Designing a minibinder against a HicB-like antitoxin

The target is the HicB-like antitoxin of toxin-antitoxin system domain-containing protein from the Microgenomates group.

Target sequence: MKTSILRYNVIIRKENRTFIAYVPSLGISDFGKTLEEAKRHVREAITCHIEGLIKTATEVPPPDAEEYYISYAEIPVPAGIKFAF

Starting binder sequence: SEALDEAYRLAKEQVGIEKEEFEMPIVNKPVEPNYEQVILQSKKGRYIFLYFNGKAELVLARPA

Here is the predicted structure of the unmutated complex.
């Protein structure tokens, strides 16, 4: 039996004392109390998702591209705008 | 949601953990396929369920 490695990008952010891991191409989230725990947990969630795809005879999404870039954009707005946050 | 309700029911039935013991649950609705993944975590362990076609299944158990 031959195995393959699938790569899916994970974006991790800290909210308060919790690390939230998000997998954009799969739409999956998980969390942990540390960065390493969030990484471990989301890997489990991805694994369970792939197993579910296989069980339901659903096509497994291709791996994410090898190059992946995250940036930001600064948008000028009128002074005095209130934010809903 | 139905997926969360079914996951709570299975957690009680199969693992013996009441829904009030779990931390805030995570319900993932992956891009594909159109099923849901429910993650329940408590001091007693971490459990992942899949919900598809009105049916839930425990697929990962990490007891404390």

All structures and binding outcomes here are computed predictions, not measurements.

Should mutating the binder's Glu23 to Phe and Arg46 to His be avoided? Glu23 grazes target Phe31, while Arg46 forms salt bridges with target Asp30 and Glu44 and hydrogen-bonds to the backbone of His41. Yes, predicted binding drops sharply, and the starting design remains our reference, the best so far. No reliable complex emerges. The lost positive charge is a plausible cause, though this variant cannot separate the mutations.

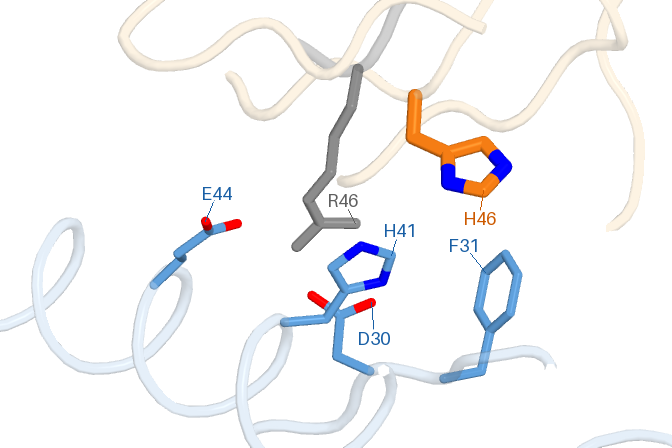
Arg46 to His, with the old side chain gray, the new one orange, and target Asp30, Phe31, His41 and Glu44 blue. Only one of the repeated predictions is pictured each time, with dashes for its possible hydrogen bonds; the discussion ignores those that don't recur across predictions.

Do Ile48 to Lys and Arg62 to Phe make the binder less effective? Ile48 rests against target Glu44 and Cys48, and Arg62, one strand over, pairs with that glutamate. Yes, predicted binding weakens, and the binder cannot be placed with confidence. Putting a charge into a packed spot, removing a salt bridge, or both may be responsible.

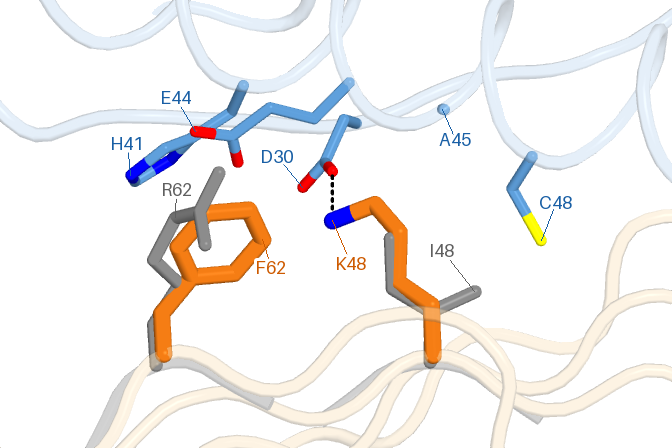
Ile48 to Lys and Arg62 to Phe, near target Glu44, Ala45 and Cys48.

Can you tell whether Asn28 to Tyr with Phe52 to Leu affects binding? Binder Asn28 touches target Ile28 and hydrogen-bonds to the backbone of Ser29, while Phe52 leans on target Thr56. It seems to: predicted binding weakens. The geometry is uncertain, but tyrosine may be too large to keep the hydrogen bond, and leucine may cover the threonine less well.

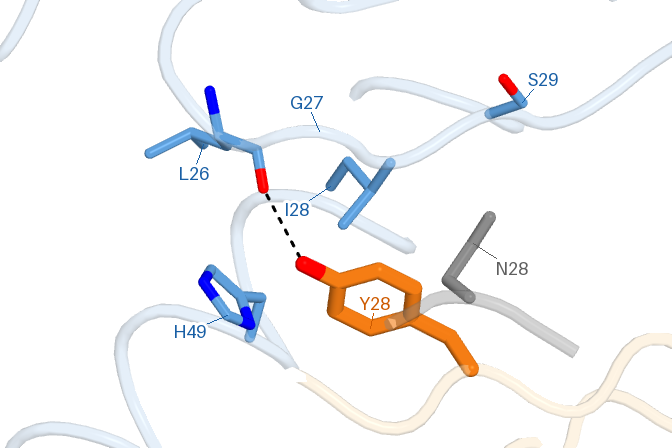
Asn28 to Tyr, near target Gly27, Ile28 and Ser29.

Should we avoid Ile26 to Met? This isoleucine, on the binder's first strand, lies across target Ser29, Asp30 and Phe31. Not necessarily; the prediction is neutral, and a tie leaves the reference unchanged. Methionine still meets Ser29 and Phe31, which apparently suffices.

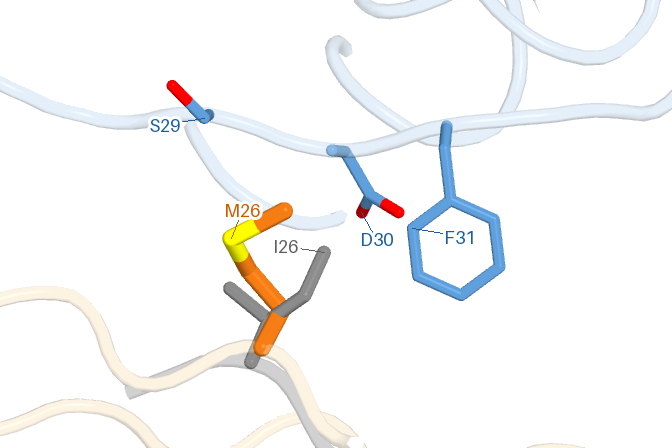
Ile26 to Met, beside target Ser29, Asp30 and Phe31.

Do Lys29 to Arg and Tyr35 to Ser render the binder less effective? Lys29 brushes target Gly27, while Tyr35 hydrogen-bonds to target His49 and covers Gly52 and Leu53. No, it is predicted to be about equally effective. Ser35 makes no lasting contact, but binder Gln41 now reaches target Phe31. The tyrosine's contacts may be dispensable, or their loss may be offset.

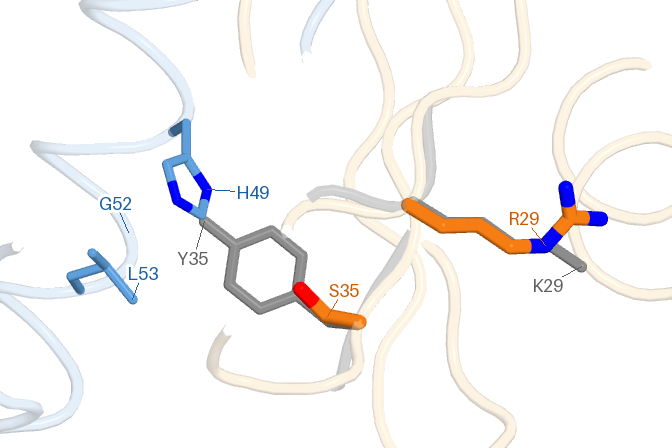
Tyr35 to Ser and Lys29 to Arg, with target His49, Gly52 and Leu53.

Does Val31 to Lys affect binding? This binder loop residue sits against target Leu26, and their backbones share a hydrogen bond. It seems to: predicted binding improves, and this variant becomes the reference. Lys31 only skims target Pro24 and Leu26, while binder Met24 gains contact with target Phe31. These contacts do not readily explain the gain.

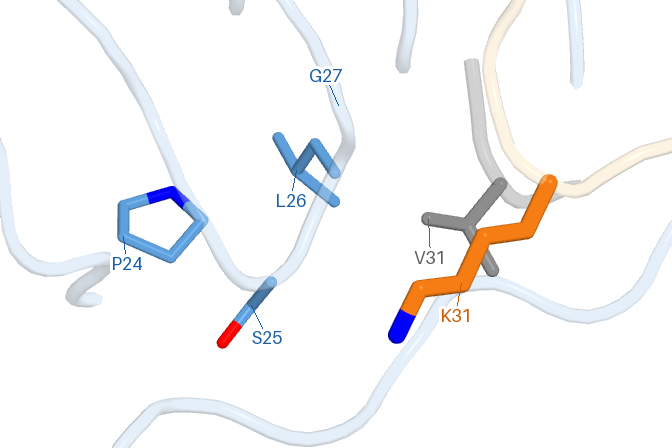
Val31 to Lys, near target Pro24, Ser25 and Leu26.

Should Glu32 to Gln with Arg46 to Gln be avoided? Binder Glu32 touches target Thr58, and Arg46 bridges target Asp30 and Glu44. Yes, predicted binding falls steeply, with no dependable bound structure. Glutamine can donate hydrogen bonds, but probably cannot replace a positive charge between two acids.

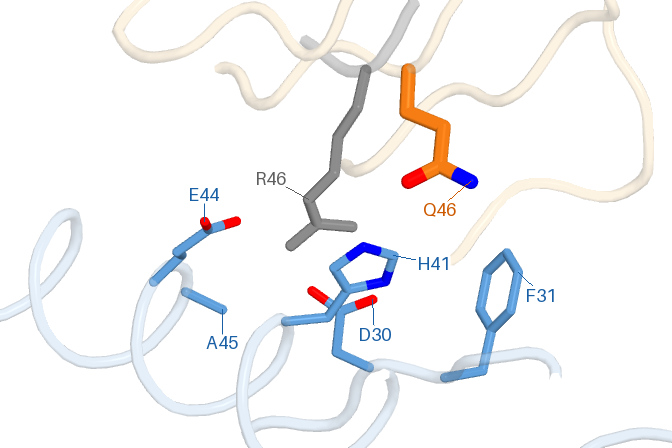
Arg46 to Gln, near target Asp30, His41 and Glu44.

Is the binder less effective with Asn28 to Gln and Ile39 to Val? Asn28 bonds to the backbone of target Ser29, and Ile39 lightly touches target Ser29, Asp30 and Ala45. Yes, modelled binding is weaker, and the binder's placement is unclear. Both mutations preserve chemistry but alter length, so a misplaced amide or looser packing could be the cause.

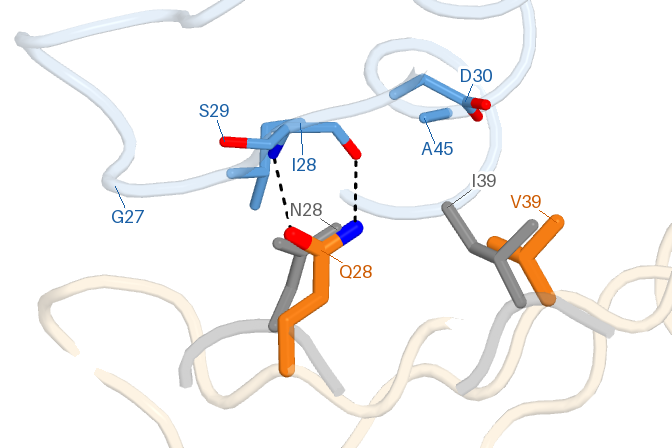
Asn28 to Gln and Ile39 to Val, near target Ile28, Ser29, Asp30 and Ala45.

Would you expect Leu60 to Met to affect binding? Leu60, on the binder's fourth strand, lies against Glu44 and Cys48 of the target helix. In the prediction, it doesn't appear to. Methionine keeps both contacts, as might be expected of a nonpolar side chain of similar size.

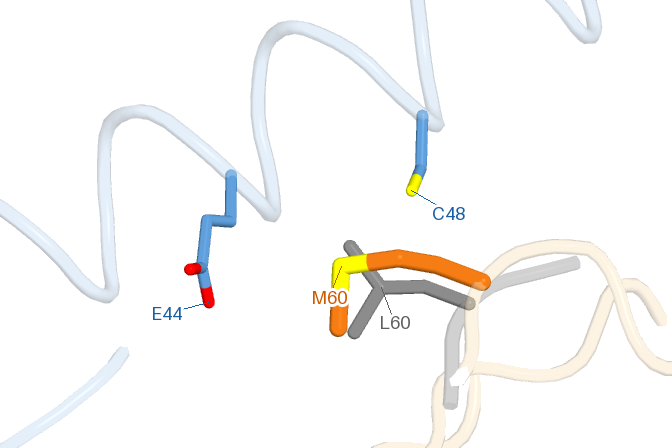
Leu60 to Met, beside target Glu44 and Cys48.

Should we steer clear of Gln37 to Ala with Arg62 to Asp? Binder Gln37 hydrogen-bonds to the backbone of target Ala45, and Arg62 pairs with target Glu44. Yes, predicted binding drops, and no convincing complex forms. Aspartate may repel Glu44, and alanine may leave a gap against the helix.

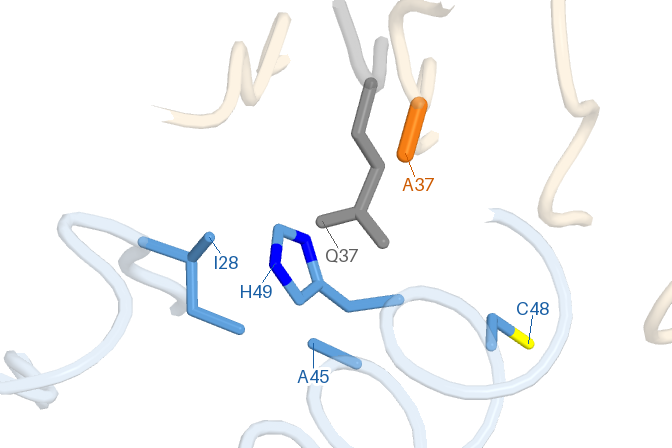
Gln37 to Ala, near target Ala45, Cys48 and His49.

Does Gln37 to Leu, replacing the amide that bonds to target Ala45, make the binder less effective? No, predicted binding is about the same. Leucine nestles against target Ala45, Cys48 and His49. Elsewhere, binder Pro30 gains target Ile28, and binder Ile48 loses target Glu44. Nonpolar packing seems able to stand in for the hydrogen bond.

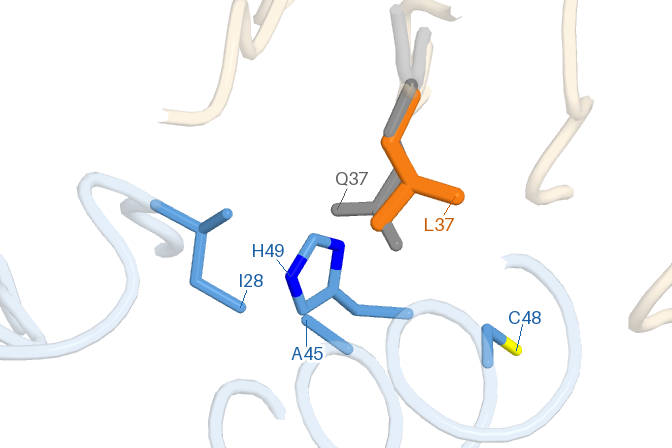
Gln37 to Leu, near target Ile28, Ala45, Cys48 and His49.

Does Lys29 to Gln, in the binder loop that brushes target Gly27, change binding? It doesn't appear to in the prediction. Glutamine makes the same glancing contact, suggesting that this side chain contributes little.

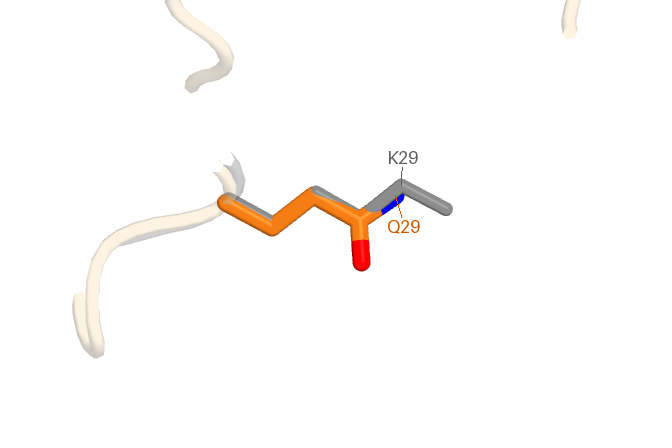
Lys29 to Gln, with no target residue close enough to draw.

Should Ile26 to Val be avoided, given that this binder isoleucine spans target Ser29, Asp30 and Phe31? Not necessarily; the computed effect is neutral. The shorter valine reaches only Phe31, perhaps the contact that matters most here.

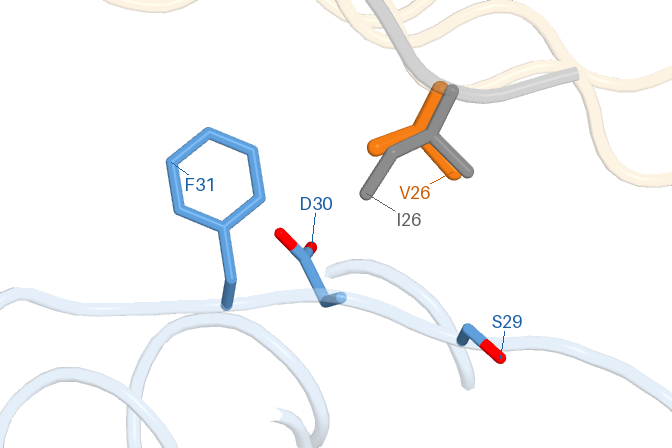
Ile26 to Val, beside target Ser29, Asp30 and Phe31.

Does Ile26 to Leu, against that same stretch of target strand, leave the binder less effective? No, predicted binding holds level. Leucine meets target Ser29 and Phe31, and binder Pro30 picks up target Ile28. Where the side chain branches seems unimportant.

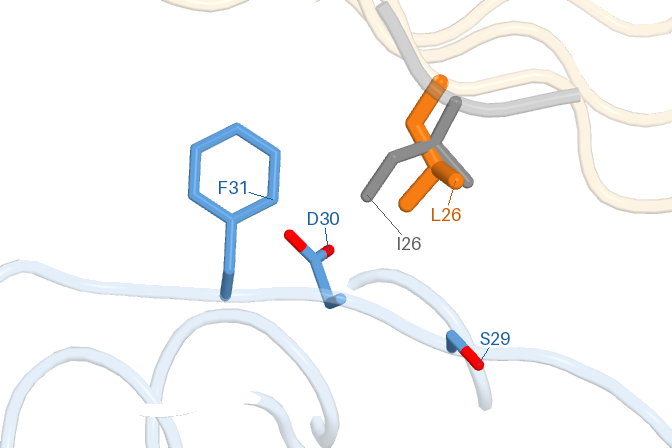
Ile26 to Leu, beside target Ser29, Asp30 and Phe31.

Can you say whether Glu32 to Arg with Arg46 to Ala affects binding? Binder Glu32 rests on target Thr58, while Arg46 engages target Asp30, His41 and Glu44. It seems to: predicted binding weakens greatly, leaving no trustworthy arrangement. A new arginine in the loop apparently cannot make up for the one removed from the strand.

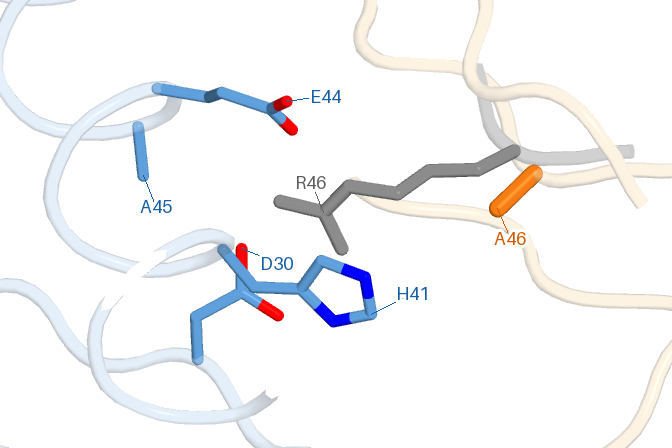
Arg46 to Ala, near target Asp30, His41 and Glu44.

Should Arg46 to His be avoided on its own, changing only the binder residue that bridges target Asp30 and Glu44? Yes, predicted binding drops sharply, and the binder finds no definite position. This variant shows that replacing the arginine is enough for a large loss. Histidine is shorter and mostly uncharged, so it probably cannot satisfy the two acids.

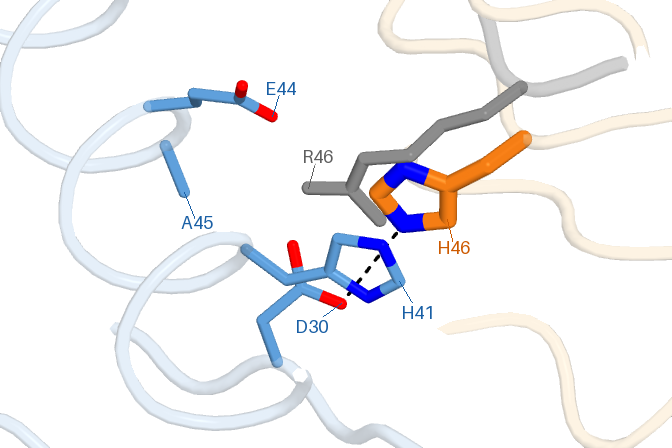
Arg46 to His, near target Asp30, His41, Glu44 and Ala45.

Do Leu50 to Gln and Arg62 to Lys render the binder less effective? Leu50 sits over target Gly52, and Arg62 forms its salt bridge with target Glu44. No, it is predicted to be far more effective, and this variant becomes the reference. Lys62 keeps the bridge and also lies along Glu44, while Gln50 grazes target Cys48, His49 and Gly52.

Farther away, binder Lys31 now hydrogen-bonds to the backbones of target Pro24 and Leu26 and touches Ser25. Binder Met24 leaves target Phe31, and binder Tyr35 lets go of target Gly52 and the His49 backbone. The binder may have settled into a better fit, though neither mutation can be credited alone.

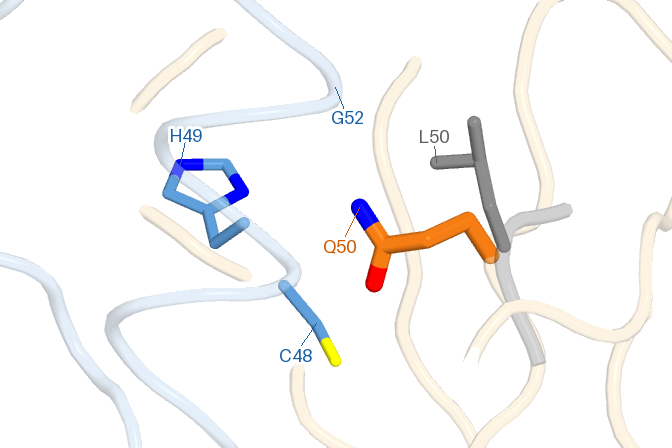
Leu50 to Gln, near target Cys48, His49 and Gly52.

Does Ile26 to Val affect binding in this new reference, where the binder's isoleucine still spans target Ser29, Asp30 and Phe31? It doesn't appear to; predicted binding is much the same. Valine again keeps only Phe31, which again seems enough.

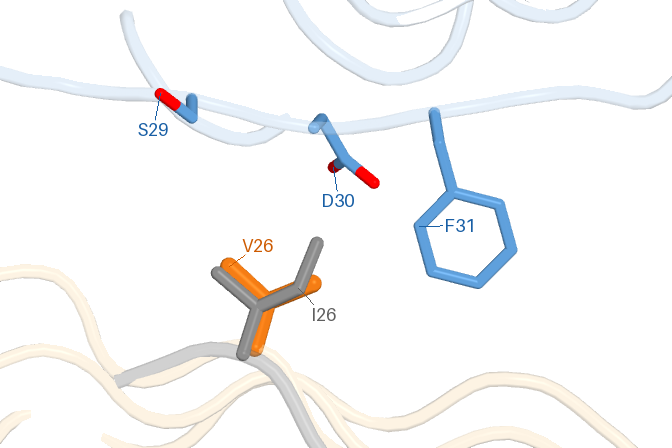
Ile26 to Val, with target Ser29, Asp30 and Phe31.

Should Ile26 to Met with Tyr35 to Arg be avoided? Binder Ile26 covers the same target strand, while Tyr35 now touches target His49, Leu53 and Thr58 and hydrogen-bonds to Thr56 and Thr58. No, the pair boosts predicted binding and is carried forward. Met26 meets target Ser29 and Phe31, and Arg35 lies on target His49 and Leu53 while bonding to both threonines. Methionine was neutral earlier, which hints at the arginine, but that was a different reference, and such similar contacts leave the cause open.

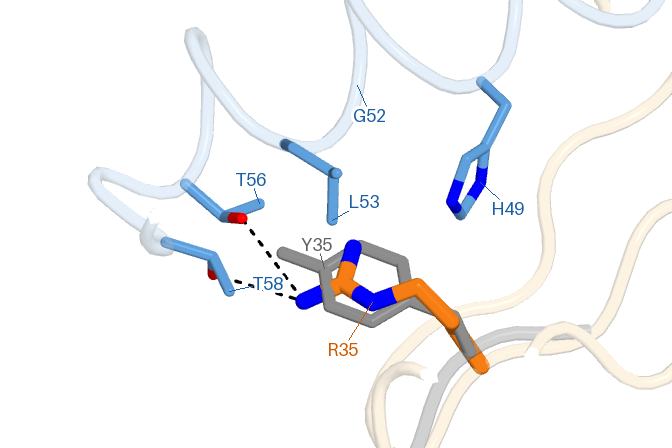
Tyr35 to Arg, near target His49, Leu53, Thr56 and Thr58.

That variant is the best overall. It carries Ile26 to Met, Val31 to Lys, Tyr35 to Arg, Leu50 to Gln and Arg62 to Lys, and is predicted to bind far better than the start, with a confidently modelled interface.

Final binder sequence: SEALDEAYRLAKEQVGIEKEEFEMPMVNKPKEPNREQVILQSKKGRYIFQYFNGKAELVLAKPA

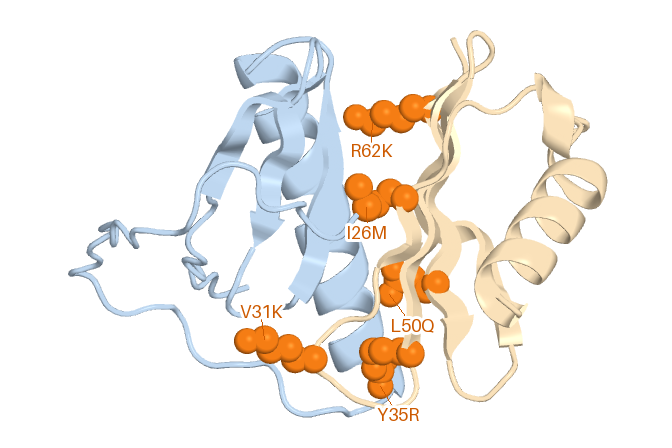
The final complex, with the target pale blue, the binder pale orange, and side chains that differ from the start as orange spheres.

So what does this target want? Most clearly, the predictions favor arginine at binder position 46, reaching target Asp30 and Glu44. They also favor a positive charge at 62 beside Glu44, best seen as lysine together with glutamine at 50. Lysine at 31 suits the target loop from Pro24 to Leu26. Arginine at 35, introduced with methionine at 26, offers a long stem and a hydrogen-bonding tip at the end of the target helix.

Nonpolar binder residues at 48, 59 and 60 surround target Cys48, and binder Asn28 holds the backbone of target Ser29, although the case for keeping Asn28 and Ile48 rests on paired mutations. There is latitude at binder position 26, where every nonpolar residue tried reaches target Phe31, and some at 29, 37 and 60. The predictions argue strongly against replacing Arg46 and, more tentatively, against enlarging Asn28, putting a charge at 48, or losing the positive charge at 62.